# Side-chain swaps in a minibinder against a DUF433 protein

The target is a DUF433 domain-containing protein from Chloroflexota.

Target sequence: MPELKEARALYSTWREQLRSGPVILQEEDEEPWGVILPYRQFRQMQEAPTSHPYITRVPGRRGGRAVIRGTGITVALIARLYKAGDTIDEILESYPHLQPSWIYDAIGYYLDHRDEIEREIQENRLEALSERHHFTVDERGFVHFLASDELD

Starting binder sequence: GRYRERADIWVAPNRRAPPTLLKTLYIGADEERDMRRVQATVDRALAAGYNVTLRIRPATAADQLQ

Modelled complex:
């Protein structure tokens, strides 16, 4: 297909140009209107930093949930293990690709954002119900469901 | 102990009525089975028209005596 051959040739040209950095798309005497980036750099820019250096959020991935940077491991998962009494060593046995500092940071994030992570934990545990019913989680961890005729 | 968590389920017929404890269920080693029982209980109460409040908390030593 001619379009695929042209696209392949174009990709190899951009790969070479991108080794020097992003390519800025700009007309003379105008504000830049676009940029071509390596995909990995684009992914990194989509991360939302948090106050915790190893914890990030990526909009559109895992529903924007807090994860350990560079992994698919959610803070909610680590928080569940922590709440169940797992030690750092026990968590590392289950997830040997993690570092202790990342796990401690995830626990710290949970302790700083309890309402967020407790809601996520309940959503994961109550998936069947959340598909059929709306619920809220209060600051004491109580989960509240309203009957359909009570919804406002 | 044999129980990891306790689930308490309260119901009320409307927002103004005080909640009444419907059932307490325990979550042990077979978490998936035990959580299915919790979810089924909540679902049935909602289908019956009750508002539901659920709390899941770590089991205490007293809970192990149940």

All structures and outcomes here are computed predictions, with nothing measured in a lab.

## Step 1: Q39E+N51S

What happens with glutamate in the binder's first helix and serine in its third strand?

Prediction: Computed binding is about unchanged, and the starting design stays. Binder Gln39 hydrogen-bonds to the backbone of target Arg125 and rests against Leu126 and Leu129; glutamate keeps only the Leu129 contact. Binder Ser51 gives up asparagine's packing with target Leu146 and Glu150 and its bond to the Ala147 backbone. These contacts appear dispensable here.

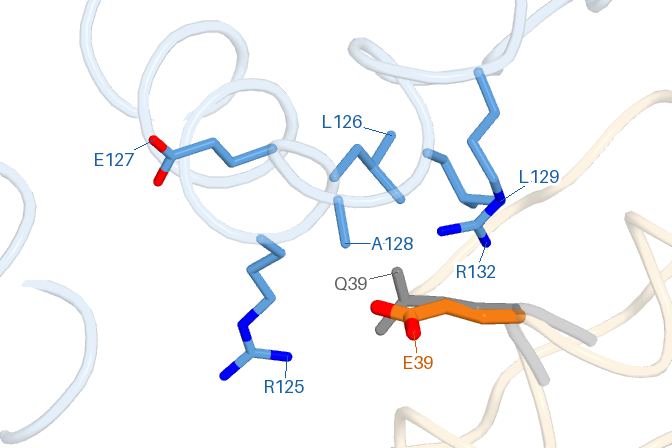
Q39E near target Arg125, Leu126 and Leu129, with the old side chain gray, the new one orange and target residues blue. Each close-up shows one of several predicted models, with close polar atoms joined by dashes; a bond that most other predictions lack is treated as absent in the text.

## Step 2: N14S

Does a smaller polar residue in a binder loop matter?

Prediction: The swap is computed to be neutral and is not kept. Asparagine and serine both merely graze target Glu150, so there is probably little to gain or lose.

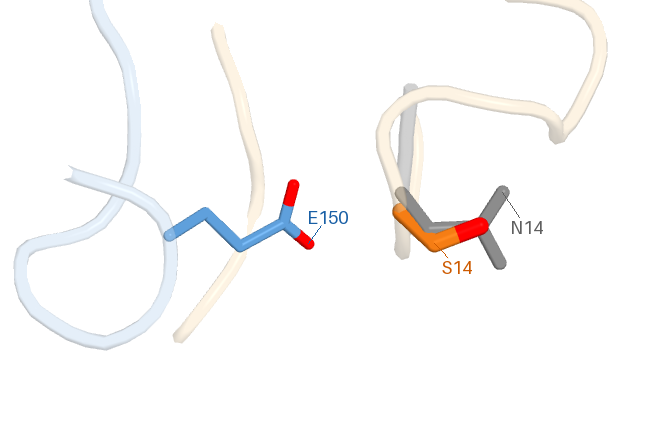
N14S beside target Glu150.

## Step 3: D43S+L54M

How does the binder fare with serine in its first helix and methionine in its third strand?

Prediction: Predicted binding is reduced, and the pair is dropped. Binder Ser43 keeps aspartate's hydrogen bond to target His133 but loses the Arg132 salt bridge and Leu129 contact. Binder Met54 retains the backbone bond to target Val143, while its packing shifts from Leu126 to Val143 and Phe145. Binder Asn51 and Thr53 also shed contacts. The missing salt bridge is a plausible cause, though neither swap is isolated.

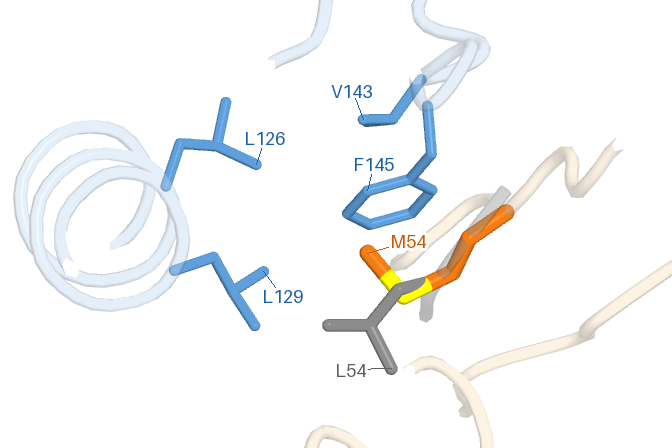
L54M among target Leu126, Leu129, Val143 and Phe145.

## Step 4: L54F

What about an aromatic ring at that strand position?

Prediction: The variant comes out behind in the prediction, so leucine stays. Binder Phe54 preserves the contact with target Leu126 and the Val143 backbone bond, and adds packing against Val143 and Phe145. The contacts do not explain the setback; perhaps leucine's shape suits this hydrophobic patch better.

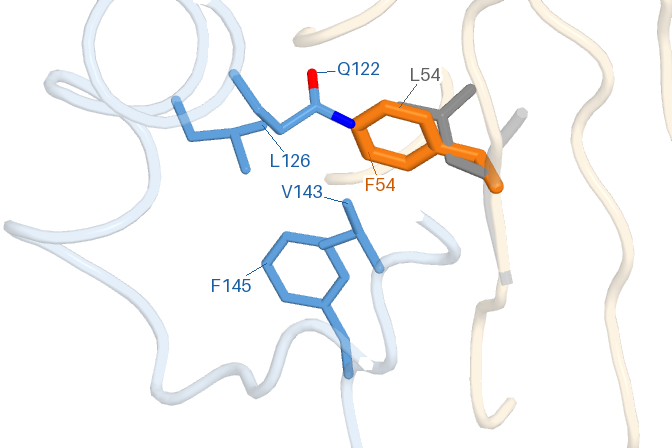
L54F with target Leu126, Val143 and Phe145.

## Step 5: Q39I

What does a branched hydrophobic residue do at position 39 of the binder's first helix?

Prediction: Modelled binding is essentially level, and the swap is not kept. Isoleucine touches target Leu129 but lacks glutamine's Leu126 contact and Arg125 backbone bond. As in step 1, those interactions seem optional.

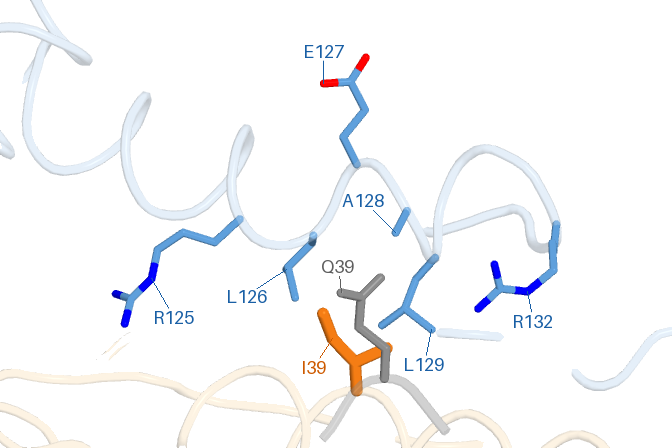
Q39I near target Arg125, Leu126 and Leu129.

## Step 6: E31R+L46N

What follows from reversing a charge and making a leucine polar in the binder's first helix?

Prediction: The pair is computed to be strongly unfavorable and is discarded. Originally, binder Glu31 forms salt bridges with target Arg80 and Arg125, and binder Leu46 lies against target His133 and Phe145. The variant cannot be placed reliably on the target. Repulsion between arginines, lost hydrophobic packing or both could be responsible.

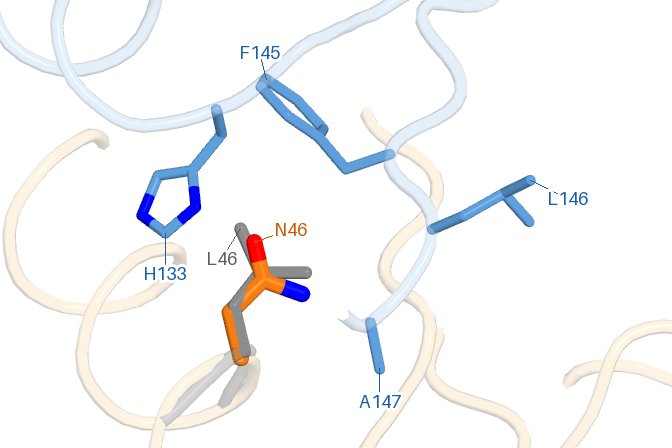
L46N, overlaid on the earlier design's pose, near target His133 and Phe145.

## Step 7: R15S+L46Y

How do serine in a binder loop and tyrosine in the first helix perform?

Prediction: They come out far behind in the prediction and are dropped. Binder Arg15 normally contacts target Leu146 and holds Glu150 through a salt bridge and a backbone hydrogen bond. Serine is probably too short for this, and tyrosine may crowd target His133 and Phe145. With no dependable model of the complex, both explanations remain open.

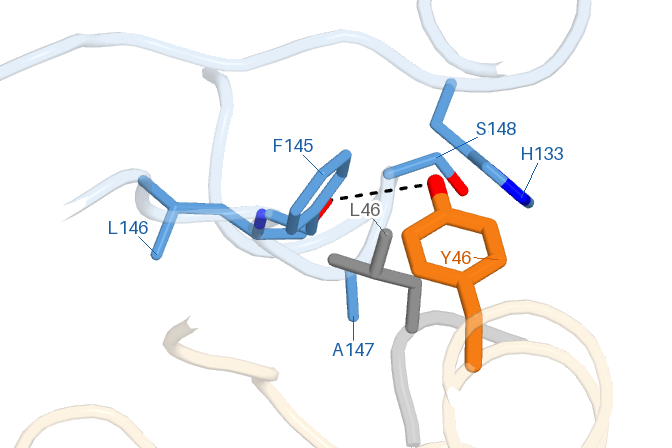
L46Y beside target His133, Phe145 and Leu146.

## Step 8: G1R+L65D

Do new charges near the binder's two ends make a difference?

Prediction: Predicted binding is about the same, so neither is kept. Binder Gly1 has no lasting target contact, and arginine only brushes target Ala84. Binder position 65, in the second helix, makes no stable contact as leucine or aspartate. Elsewhere, binder Ile56 meets target Arg125 without evident benefit.

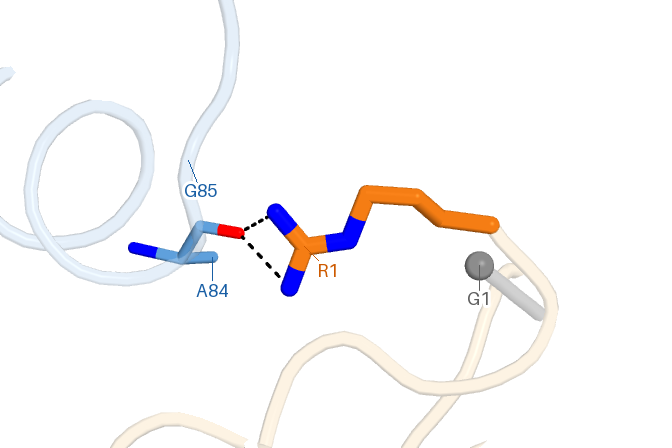
G1R near target Ala84 and Gly85, with the old binder overlaid on the new pose.

## Step 9: V42M+N51S

What if the strand serine returns, now with methionine in the binder's first helix?

Prediction: Computed binding is greatly reduced, and the starting design stays. Binder Val42 sits against target Leu129 and Phe145, and binder Asn51 against target Leu146 and Glu150; the variant's contacts are uncertain. Since N51S is tolerated in step 1, crowding by the longer methionine is the likelier cause, though V42M is not tested alone.

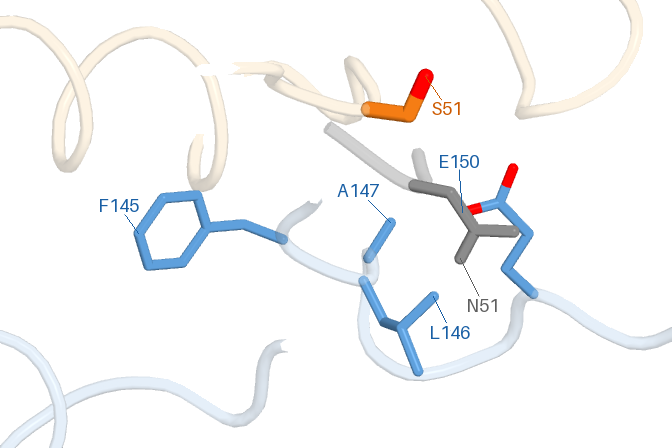
N51S with target Leu146, Ala147 and Glu150.

## Step 10: N51H+T53V

How does the binder's third strand respond to histidine and valine?

Prediction: The combination is computed to be unfavorable and is set aside. Binder His51 loses asparagine's contacts and only skims target His144 and Phe145. Binder Val53 still lies against target Phe142 and His144 but, lacking threonine's hydroxyl, loses the His144 hydrogen bond. These losses may outweigh gains elsewhere, including a salt bridge from binder Glu5 to target Arg80.

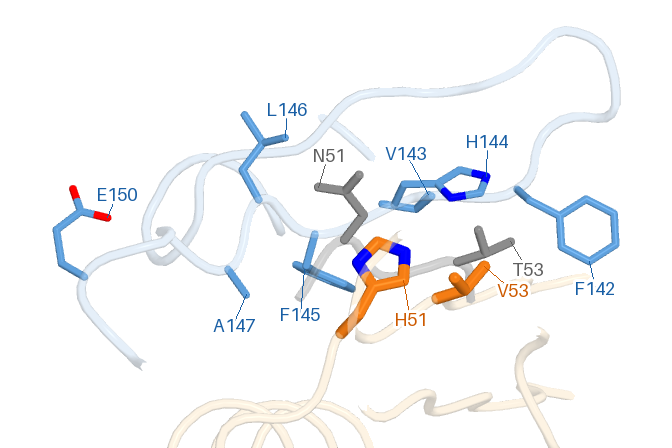
N51H+T53V alongside target Phe142, His144, Phe145 and Leu146.

## Step 11: E5W+Q39Y

What do aromatic residues do in the binder's first strand and first helix?

Prediction: The pair comes out ahead in the prediction and becomes the best design so far. Binder Trp5 trades glutamate's salt bridge with target Arg125 for packing against Arg80, Lys83, Ala84 and Arg125. Binder Tyr39 keeps the bond to the target's Arg125 backbone and the Leu129 contact, and touches Ala128 instead of Leu126. Binder Ile56 also reaches target Arg125.

Arginine and lysine have long hydrocarbon stems that a broad ring can cover, which may explain the gain. Neither swap can be credited alone.

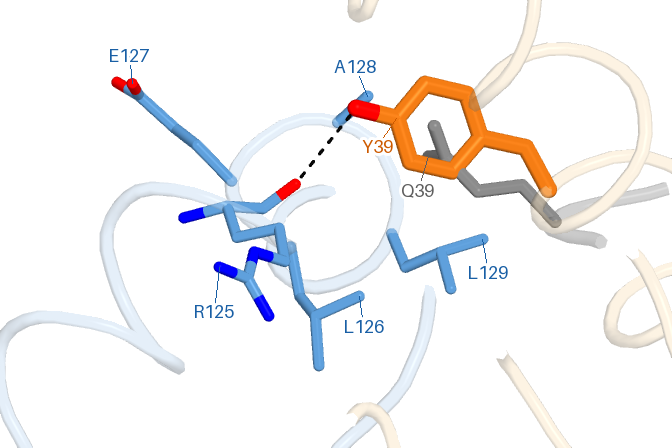
Q39Y near target Arg125, Ala128 and Leu129.

## Step 12: R4A

What is the effect of trimming an arginine in the binder's first strand?

Prediction: Predicted binding is reduced relative to the best design so far, so arginine stays. Binder Arg4 forms a salt bridge with target Asp86, whereas alanine hardly reaches target Ala84. The charge pair probably helps secure this part of the interface.

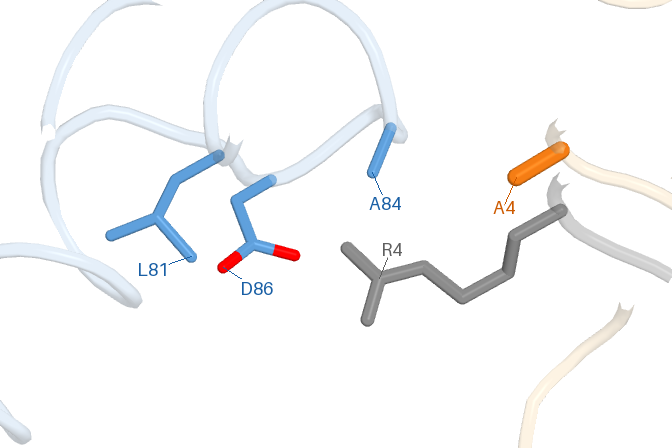
R4A with target Leu81, Ala84 and Asp86.

## Step 13: D43Y

How does another tyrosine fare in the binder's first helix?

Prediction: This swap is computed to be highly unfavorable and is discarded. Binder Asp43 pairs with target Arg132 and hydrogen-bonds to His133, while the variant has no trustworthy bound arrangement. Tyrosine removes the charge and adds bulk, and either could disrupt this polar site.

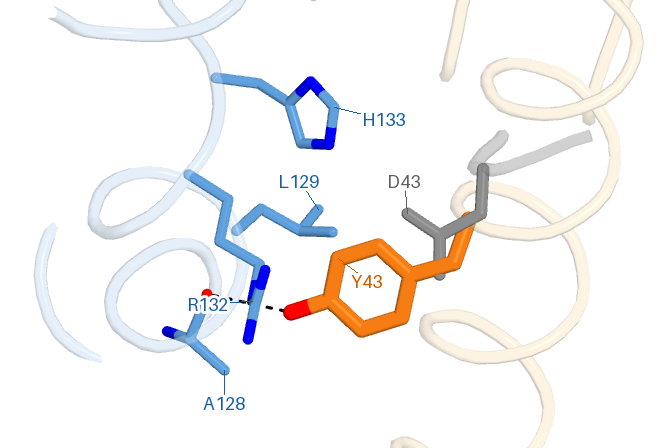
D43Y beside target Leu129, Arg132 and His133.

## Step 14: D43E+R55Y

What about a longer acid there, together with tyrosine in the binder's third strand?

Prediction: The variant falls far behind in the prediction and is not kept. Its placement is too uncertain to read contacts from. Glutamate preserves the charge, but its extra carbon may misalign it with target Arg132 and His133. Replacing binder Arg55, which leans on target Phe142, could also be responsible.

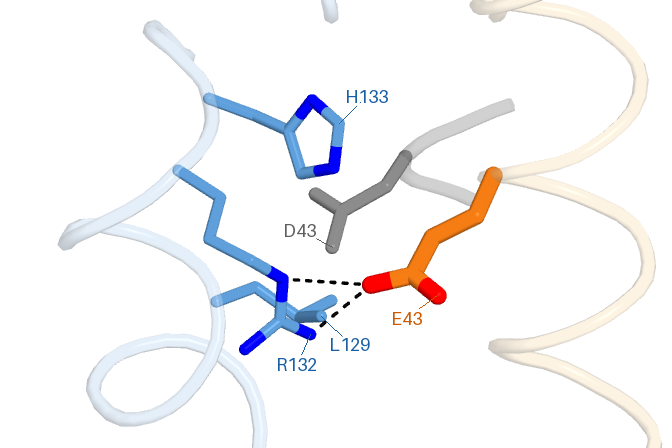
D43E near target Arg132 and His133.

## Step 15: E31Q

What happens when an acid in the binder's first helix becomes an amide?

Prediction: Modelled binding is sharply reduced, and the swap is dropped. Glutamine is similar in size to binder Glu31 but cannot form its salt bridges with target Arg80 and Arg125. It may give those up without supplying anything in return, though no reliable complex emerges to check this.

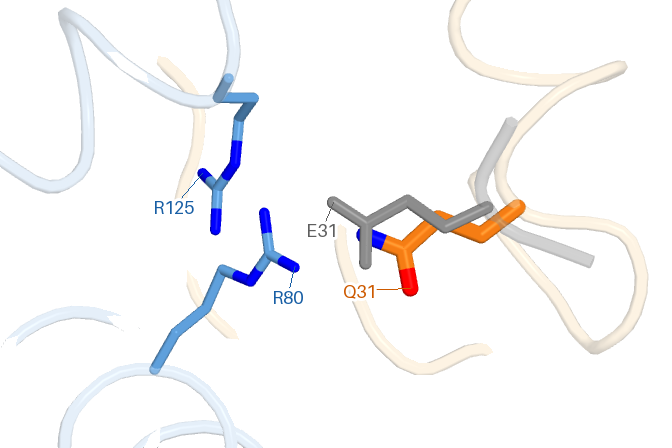
E31Q, overlaid on the earlier design's pose, beside target Arg80 and Arg125.

## Step 16: G1R+K23E

How does arginine at the binder's N-terminus combine with a charge reversal in its second strand?

Prediction: Predicted binding is improved, and both swaps join the best design so far. Unlike glycine, binder Arg1 hydrogen-bonds to the backbone of target Ala84 and rests on Gly85. Binder position 23 has no persistent target contact before or after. The new contacts may help, but G1R brings no gain with L65D in step 8, so K23E or the aromatic swaps already in place may matter too.

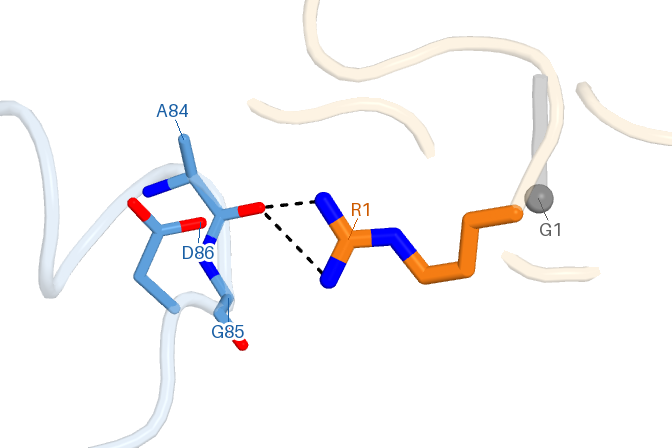
G1R with target Ala84, Gly85 and Asp86.

## Step 17: E31Y

What does tyrosine do at position 31 of the binder's first helix?

Prediction: The swap is computed to be favorable and is carried forward. Binder Glu31, at this stage bridging only to target Arg80, gives way to a ring that lies against Arg80 and a hydrogen bond to Arg125. Binder Arg1 gains a salt bridge with target Asp86, while binder Met35 and Leu54 lose contact with target Arg125 and Leu126, respectively.

A negative charge is therefore not required here in this design. Tyrosine may replace the salt bridge with packing that glutamine cannot offer, although the two are tried in slightly different binders.

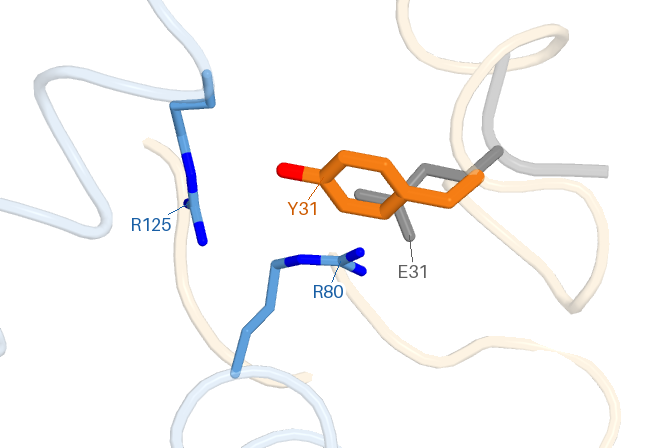
E31Y beside target Arg80 and Arg125.

## Step 18: D43S+R55E

What comes of serine in the binder's first helix plus a charge reversal in its third strand?

Prediction: Expected binding is greatly reduced, and neither swap is kept. Serine cannot reproduce binder Asp43's salt bridge with target Arg132, and glutamate may suit target Phe142 less well than arginine does. The variant's position on the target is unresolved, and the two effects cannot be separated.

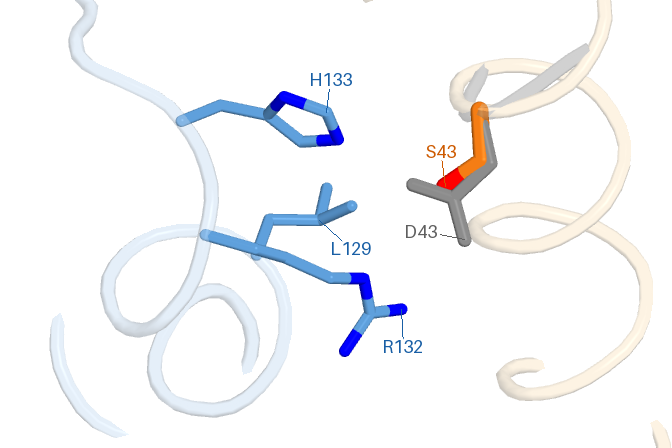
D43S, overlaid on the earlier design's pose, near target Leu129, Arg132 and His133.

## The overall best design

The design from step 17, carrying G1R+E5W+K23E+E31Y+Q39Y, is the overall best and comes out far ahead of the start in the prediction.

Final binder sequence: RRYRWRADIWVAPNRRAPPTLLETLYIGADYERDMRRVYATVDRALAAGYNVTLRIRPATAADQLQ

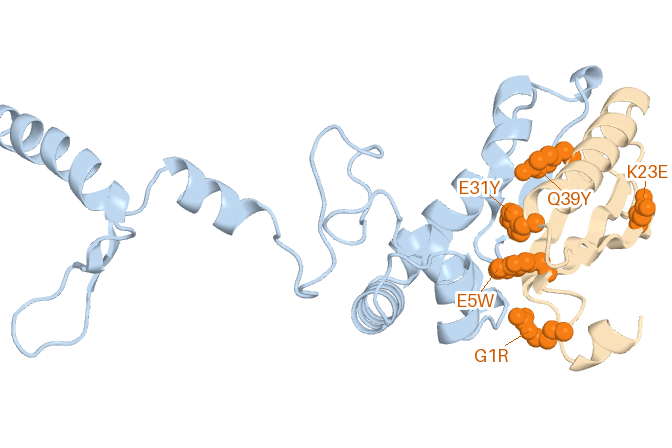
The whole final complex, with the target pale blue, the binder pale orange and side chains that differ from the start as orange spheres.

## What this target wants from a binder

The predictions favor a paired strand with closely fitted hydrophobic residues beside it. Binder Val52 and Leu54 make backbone hydrogen bonds with target Phe145 and Val143, while binder Val42 and Leu46 cover the patch formed by target Leu129, His133 and Phe145. Moderate aliphatic side chains seem to suit this region. Phenylalanine at binder position 54 is unfavorable alone, and every pair altering position 42 or 46 falls far behind.

They also favor aromatic rings against the target's basic helical surface. Binder Trp5 and Tyr31 engage target Arg80 and Arg125, with binder Tyr39 extending over target Ala128 and Leu129. Only Tyr31's benefit is isolated, and position 39 appears tolerant of varied chemistry. Glutamine at 31 is best avoided, and probably arginine too.

Finally, they favor keeping the polar anchors. Binder Asp43 offers a short acid to target Arg132 and His133, and every variant replacing it does worse. Binder Arg4 supplies positive charge to target Asp86, joined in the final design by binder Arg1, which also reaches target Glu90. Evidence from paired swaps, which is less certain, supports keeping binder Arg15 by target Glu150 and Asp152, binder Thr53's hydroxyl by target His144, and binder Arg55 against target Phe142.